The surface covered by the starting binder ran from an acidic loop, across an exposed strand, to a helix bearing both nonpolar and charged side chains. It belonged to a DUF6968 domain-containing protein from Polyangium, and the binder was a helical miniprotein of 76 residues. Every structure and binding effect described here was computed, not measured.

Target sequence: MTATPPIGLDPIAERELEYRDTPDAPVRKAVIRIGRPRHVPPPPGEEDLTADYWVCPYEITIEEGNVRSSHAYGADSIQALQLAISKIGVELRHLFPGHFTMDGNSEIGFPVIDNGVT

Starting binder: MTLKEELIEELKELKEEIRKDKKLSSMVRIALLDMVDALLDIAEEKADDITEEEKRKLEKLAKKIKATREKKKKAQ

Co-folded model of the target and the binder:
Amino acid sequence: MTATPPIGLDPIAERELEYRDTPDAPVRKAVIRIGRPRHVPPPPGEEDLTADYWVCPYEITIEEGNVRSSHAYGADSIQALQLAISKIGVELRHLFPGHFTMDGNSEIGFPVIDNGVT
Amino acid sequence: MTLKEELIEELKELKEEIRKDKKLSSMVRIALLDMVDALLDIAEEKADDITEEEKRKLEKLAKKIKATREKKKKAQ
């Protein structure tokens, strides 16, 4: 489920964060944008072709022009959104450990939750 | 094989097991696949090899995915 989503971002939510390359580096602006969940055909390689699939795209922008785009799938639009939030949380914690704050705090409000179905 | 390659192979195997698991509802299966893909994306984004500690952290998350899979199958 790593294919690029077929639809561009249609932003519905965003959050600004502070980003630092190192603890002493100047603060740079980072923006997390979550796009509208969209009904899509089954992803490539998917064996359950009768299930409904939704994709929720998102972007992580660090400073101007440095953009990471990704997405999460769900069985409905709510689950796709919940899983996008969880995926963002996992990525920020493990790709960029210690680099982000929100209003100076390490708590940035992207919890890693149990798969959005628990 | 490098630590990164070992982890990626492990995660791809887990992904295929989940994809083929007919005992999972579509809602649970899709959620678990998204999380395995998140771990694969993190591993692939590392330009160099990963450390033992980085591998251990990602394997701990993969273990939680496996545990959730078994928990959800029992609840069904």

The binder's second helix supplied most of the initial interface. Its R29 paired with target E46 and D48, I30 lay against target Y53 and Y73 through A75, and D34 hydrogen-bonded to the backbone of target Y73. Farther along, binder D41 paired with target K87, and I42 rested on the target helix around H94. Each round mutated the incumbent, the best design up to that point. Residues below belong to the binder unless marked as the target's.

Round 1 introduced V28F and L33K in helix 2, where V28 had grazed target V117 and L33 had rested on target M1. The variant was predicted to bind far worse than the start. F28 found no stable partner, and K33 paired with target E46 while R29 lost both its salt bridges. The lysine may have competed with R29 for the acidic loop, though its effect was not isolated.

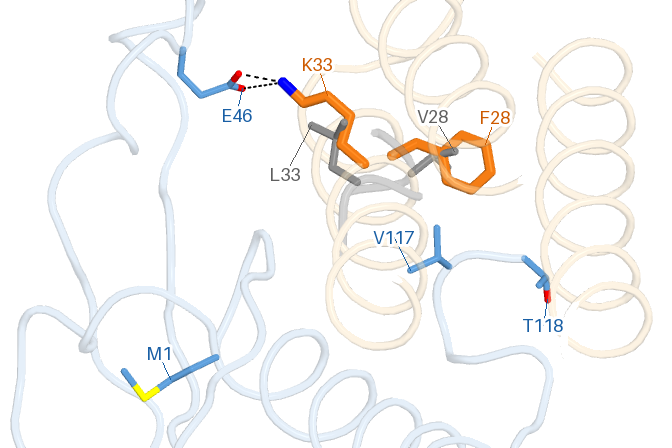
L33K and V28F, with old side chains gray, new ones orange, and target M1, E46, V117 and T118 blue. Throughout, dashed lines are the polar contacts of just the one model drawn; the description keeps to bonds found in a majority of the models.

Round 2 combined I42V and E45A in helix 2. I42 had touched target V90, E91, H94 and L95, while E45 had met target L95 and paired with target R68. The result was a better predicted binder and became the incumbent. Both smaller residues still reached target L95, K46 and L58 gained contacts with target H94, and A38 met target V90. Less bulk perhaps let the helices settle closer, outweighing the salt bridges lost at positions 45 and 22.

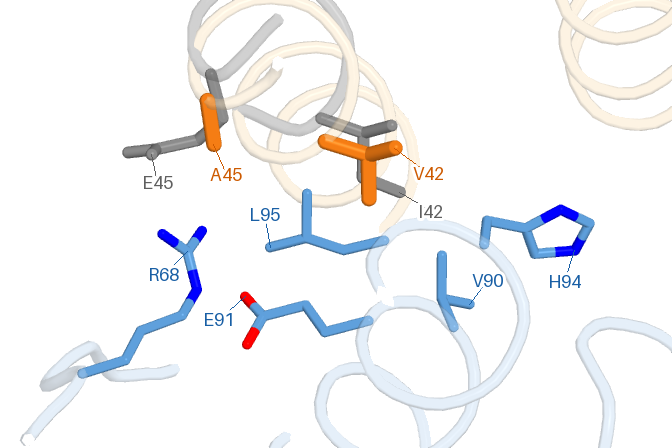
I42V and E45A with target R68, V90, E91, H94 and L95.

Round 3 tried A31R in helix 2 and L58T in helix 3, replacing residues that lay against target L83 and H94, respectively. The predicted effect was strongly negative. R31 still touched target L83 but gained no charge partner, and T58 lost hold of target H94. Crowding at position 31 or the lost contact could have contributed.

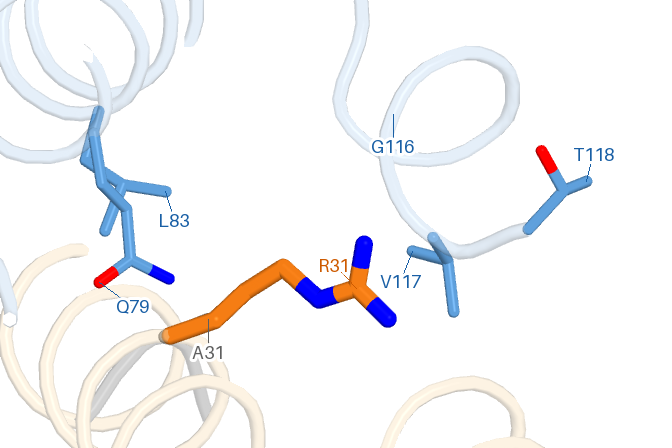
A31R with target Q79, L83, V117 and T118.

In round 4, R19K, A45R and L58N altered one site on each helix. R19 had brushed target G45 and E47, A45 had contacted target L95, and L58 had leaned on target H94. The variant scored far below the incumbent. It could not be placed reliably on the target, so its contacts were unknown. One possibility was repulsion between R45 and target R68, the original glutamate's partner.

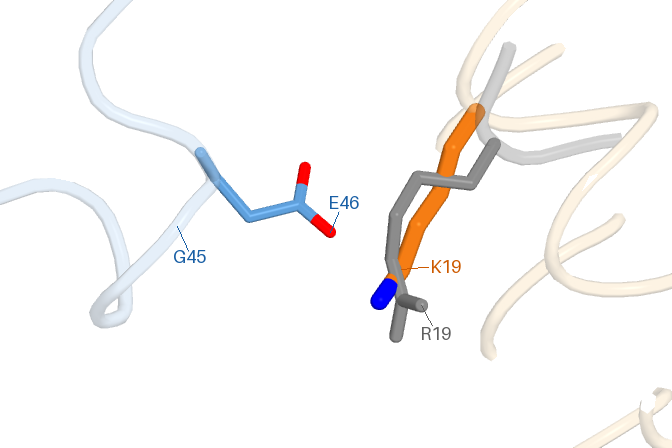
R19K with target G45 and E46.

Round 5 paired K20F in helix 1 with L58T. K20 had only skimmed target E47, whereas L58 sat against target H94. This was a much poorer predicted binder. Neither new residue held a contact, M35 and L61 lost target I113, and R29 lost a hydrogen bond to target Y53. Suspicion fell on L58T, shared with round 3, although it had a companion both times.

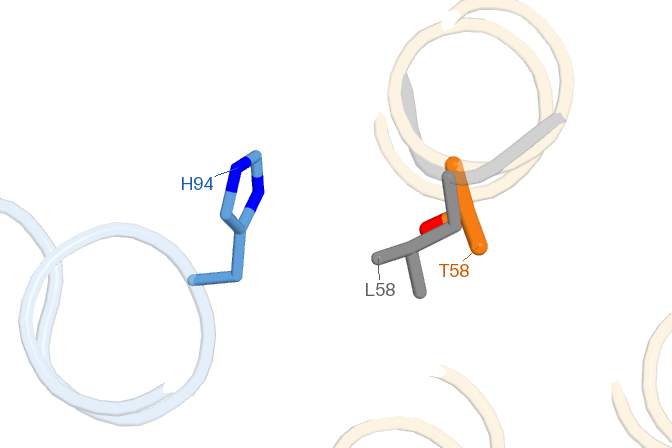
L58T with target H94.

Round 6 made A31S, K46D and K64R. A31 had touched target L83, the loop residue K46 had hydrogen-bonded to the backbone of target H94, and K64 in helix 3 had grazed target T118. The set was expected to reduce affinity sharply. S31 contacted target L83 and T118, but D46 and R64 had no lasting partners, and R29 lost target D48 and Y53. Unlike lysine, aspartate cannot donate a side-chain hydrogen bond to a backbone carbonyl, which may have been part of the cost.

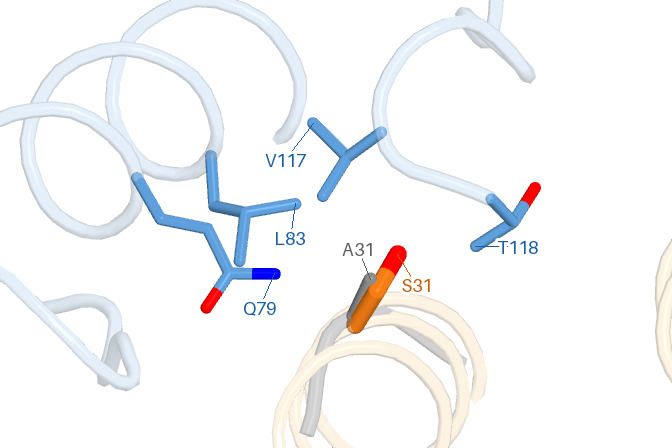
A31S with target Q79, L83, V117 and T118.

Round 7 brought together R29H, D34N and L58E. R29 had bonded to target E46, D48 and Y53, D34 had contacted target A72, Y73 and L83, and L58 had met target H94. Predicted binding was far worse. No dependable bound arrangement emerged, leaving no contacts to explain the drop.

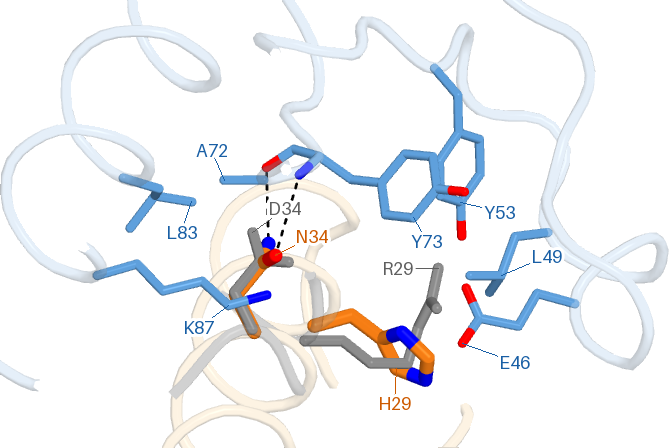
D34N and R29H with target E46, Y53, A72, Y73 and L83.

Round 8 tested M27R in helix 2 and T68I in helix 3. M27 had lain against target A75 and Q79, while T68 had only brushed target V117 and T118. The pair was expected to enhance affinity and was carried forward. R27 kept the methionine's contacts, added a salt bridge to target D76 and hydrogen-bonded to the backbone of target T118, while I68 settled on target N115. Arginine plausibly suited the site because its long stem preserved packing while its tip reached an acid, but either mutation could have driven the gain.

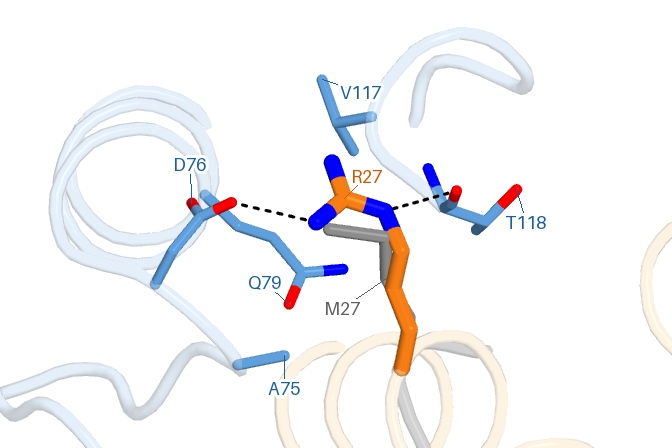
M27R with target A75, D76, Q79 and T118.

Round 9 applied V42N, K46I and I68N. V42 had nestled among target V90, E91, H94 and L95, K46 had bonded to the backbone of target H94, and I68 had touched target N115. The predicted effect was large and negative. The complex was too uncertain to interpret, although a polar amide at position 42 seemed a poor match for the target's valine and leucine.

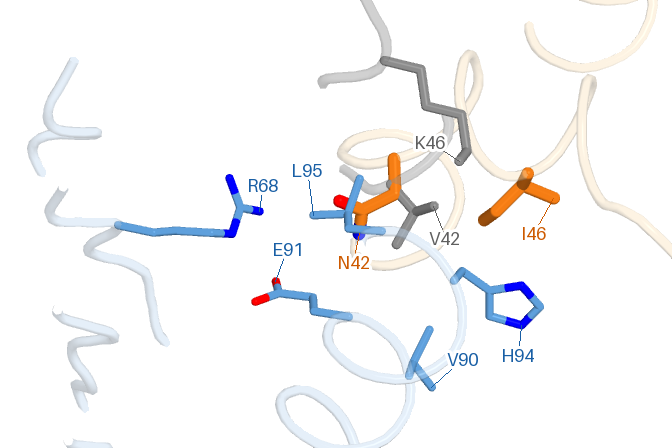
V42N and K46I with target V90, E91, H94 and L95.

Round 10 changed helix 3 through L58Q and K72T. L58 had rested on target H94, and K72 had just reached target T118. The design scored far below the incumbent. Q58 hydrogen-bonded to target H94, D41 switched its salt bridge from target K87 to target R68, and R27 lost packing against target T118. The new polar contacts apparently did not repay what was displaced.

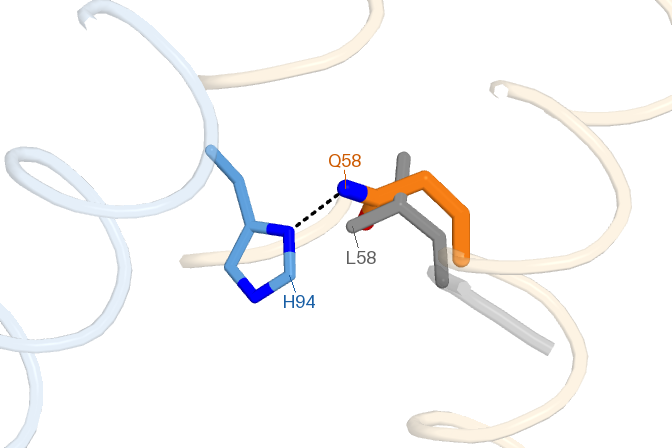
L58Q with target H94.

Round 11 placed R29H and A38F in helix 2, where R29 had paired with target D48 and A38 had faced target K87 and V90. A far poorer predicted binder resulted. H29 held no contact, while F38 added target E91. The whole binder shifted, costing R27 and A31 some of their packing, which suggested that the ring was too large for the space alanine had occupied.

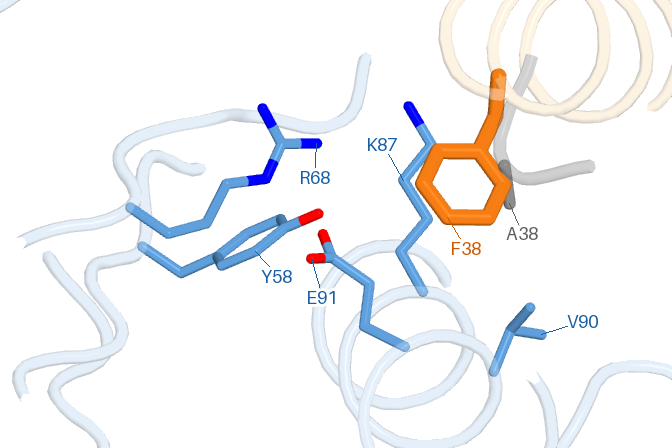
A38F with target K87, V90 and E91.

Round 12 comprised R27K, D34N and K72Y. R27 had engaged target A75, D76, Q79 and T118, D34 had bonded to the backbone of target Y73, and K72 had grazed target T118. The variant was predicted to bind much worse. N34 kept the aspartate's contacts and Y72 lay on target V117 and T118, but K27 lacked the salt bridge to target D76. Lysine's shorter reach was a plausible cause, though not an isolated one.

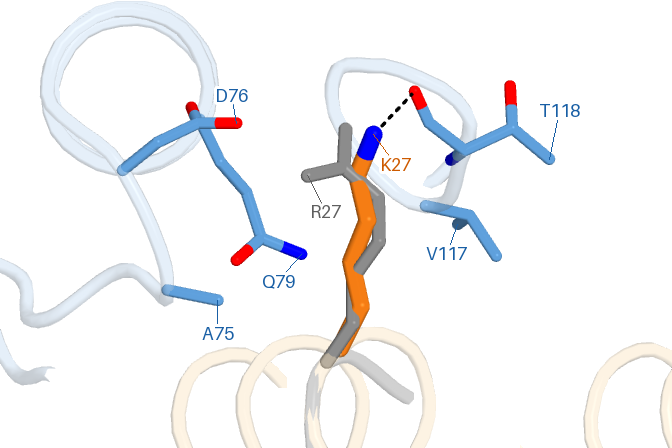
R27K with target A75, D76, Q79 and T118.

In round 13, R29Q and I30L replaced the partner of target D48 and the residue covering target Y53, Y73, G74 and A75. They were expected to reduce affinity greatly. Q29 had no stable contact, and L30 no longer reached target Y73. Removing a positive charge beside the acidic loop, or moving the branch point of a closely fitted side chain, could have been responsible.

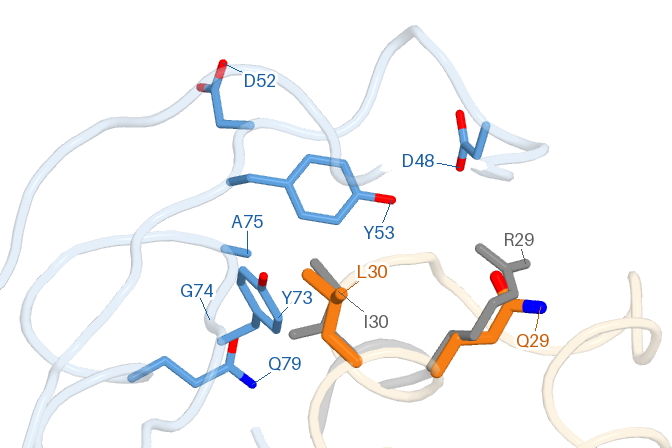
I30L and R29Q with target D48, Y53, Y73, G74 and A75.

Round 14 introduced M35L, D41H and A45L along helix 2, at sites that had contacted target I113, K87 and L95, respectively. The variant scored below the incumbent. L35 kept target I113, and both H41 and L45 reached target R68, but the salt bridge to target K87 disappeared, as did R27's packing against target T118. Added bulk at position 45 may have undone some of the fit gained in round 2.

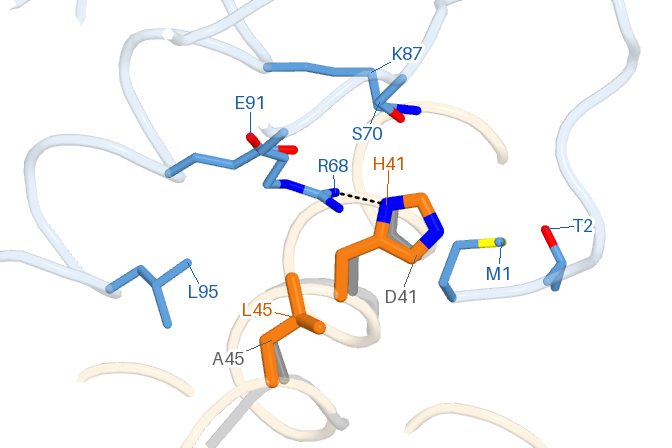
D41H and A45L with target R68, K87, E91 and L95.

Round 15 combined L33Q, V42E and L58A. L33 had skimmed target E46, V42 had sat among target V90, E91, H94 and L95, and L58 had touched target H94. The effect on predicted binding was strongly negative. Q33 and E42 hydrogen-bonded to target E46 and H94, respectively, yet A58 and K46 both lost that histidine. A carboxylate in a partly nonpolar site beside target E91 was probably unfavorable.

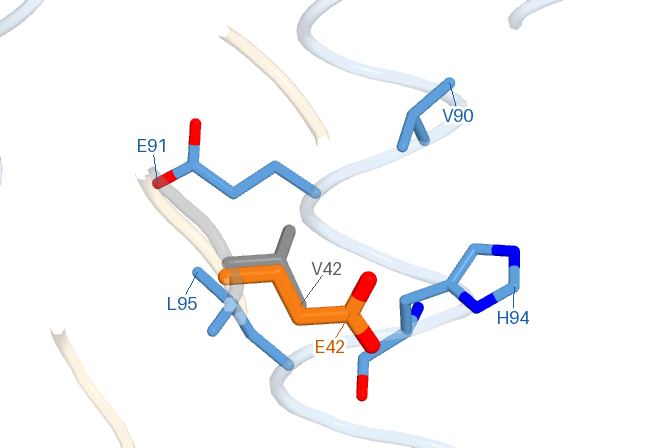
V42E with target V90, E91, H94 and L95.

Round 16 tried I30V and L58H, where I30 had spanned target Y53 and Y73 through A75, and L58 had met target H94. The design was a much poorer predicted binder. V30, one carbon shorter, lost target A75, and H58 made only glancing contact with target H94. Thinner packing at the two sites was the likely explanation.

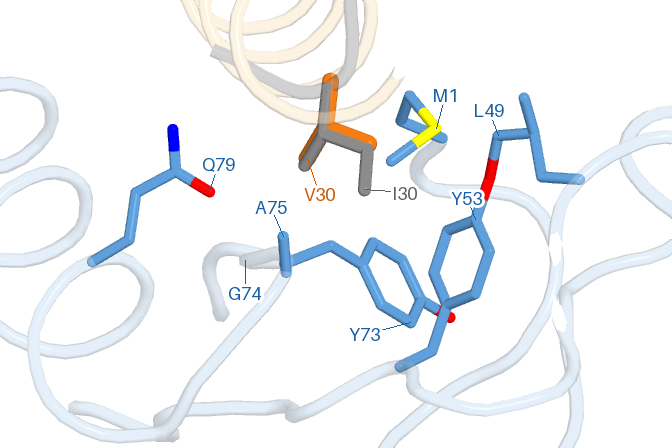
I30V with target Y53, Y73, G74 and A75.

Round 17 made R29H, M35D and D41Y. R29 and D41 had formed salt bridges with target D48 and K87, and M35 had touched target I113. Predicted binding was essentially unchanged, and the incumbent stayed. H29 hydrogen-bonded to target E46 and touched target L49, D35 kept target I113, and Y41 spread over target R68, E91 and L95. These contacts, with new ones between K64 and target I113, may have offset the lost salt bridges.

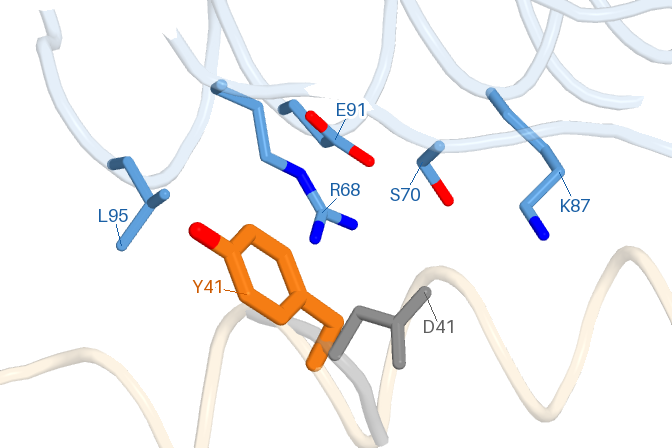
D41Y with target R68, K87, E91 and L95.

Round 18 joined D34S to K71N and K72E in helix 3. D34 had contacted target A72, Y73 and L83, while the lysines had only brushed target N115 and T118. The variant was predicted to bind better and replaced the incumbent. S34 kept the hydrogen bond to the backbone of target Y73, E72 bonded to target T118, and N71 had no stable partner. R19 gained a salt bridge to target E46, although I30, A31 and A38 each lost some packing. Serine perhaps made the backbone bond without the cost of partly burying a charge, but its share of the gain was unresolved.

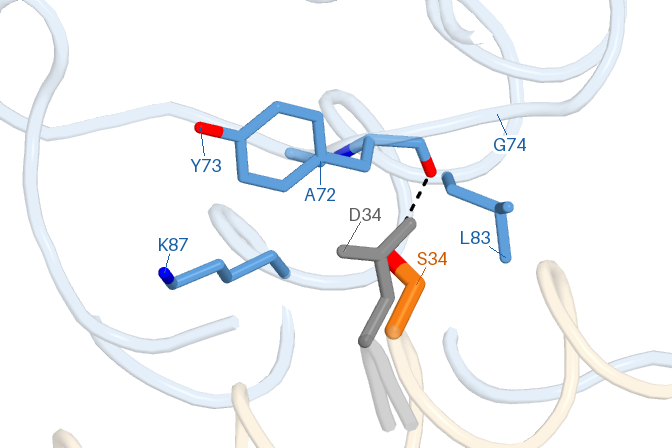
D34S with target A72, Y73, G74 and L83.

Round 19 tested R19H, L33Q and L58N. R19 had engaged target E46 and E47, L33 had grazed target E46, and L58 had leaned on target H94. The design scored about level with the incumbent and was not kept. All three new residues made only marginal contacts, but R29 regained target E46 and Y53, and V28 met target V117. Those gains may have compensated, suggesting that L58 was replaceable in some settings.

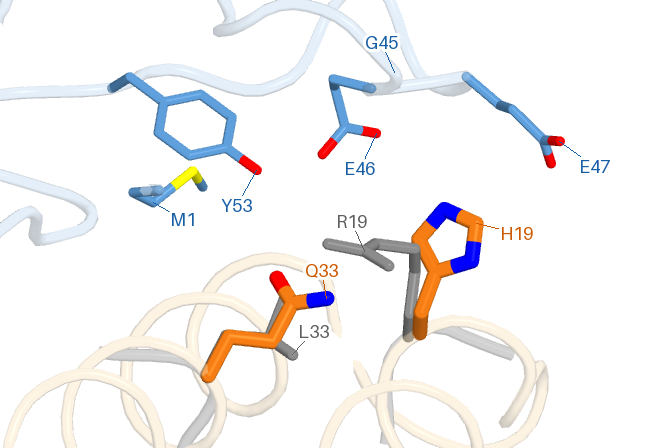
R19H and L33Q with target G45, E46, E47 and Y53.

The best design was the one from round 18, carrying M27R, D34S, I42V, E45A, T68I, K71N and K72E. It was predicted to bind far better than the start, and its interface was modelled with confidence.

Final binder: MTLKEELIEELKELKEEIRKDKKLSSRVRIALLSMVDALLDVAEAKADDITEEEKRKLEKLAKKIKAIRENEKKAQ

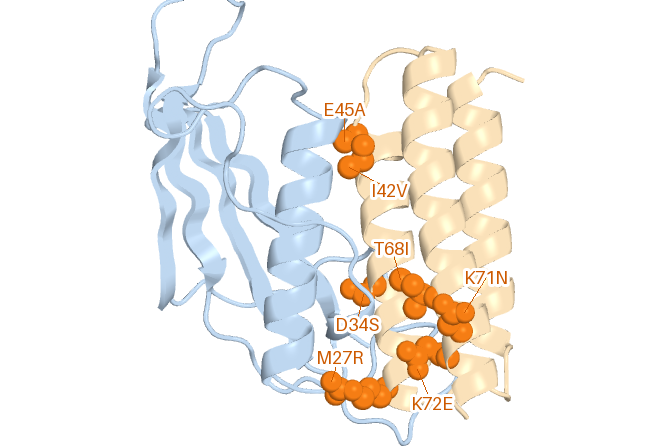
The final complex, with the target pale blue, the binder pale orange and side chains that differ from the start as orange spheres.

Taken together, the predictions favored a binder whose second helix carried the interface, although no mutation was tested alone. Near the target's acidic loops, they favored arginine at position 27 to reach target D76 and, less strictly, at position 29 to pair with target D48. Along the strand, the preferred residues were isoleucine at position 30, against target Y53, G74 and A75, and a small hydrogen-bonding residue at position 34 for the backbone of target Y73. The face against the target helix did best with compact nonpolar side chains: alanine at positions 31, 38 and 45, and valine at 42. Binder K46 and L58 supported the contact with target H94, while L61, K64, I65, I68 and E72 lined the target's C-terminal stretch.

The predictions generally disfavored designs with bulk at the alanine sites, a polar or acidic residue at position 42, or even conservative replacements of R27 and I30. Replacing L58 accompanied a large predicted loss in all but one setting, whereas positions 35 and 41 tolerated very different chemistry in one combination. New hydrogen bonds often failed to make up for disturbed packing in the models.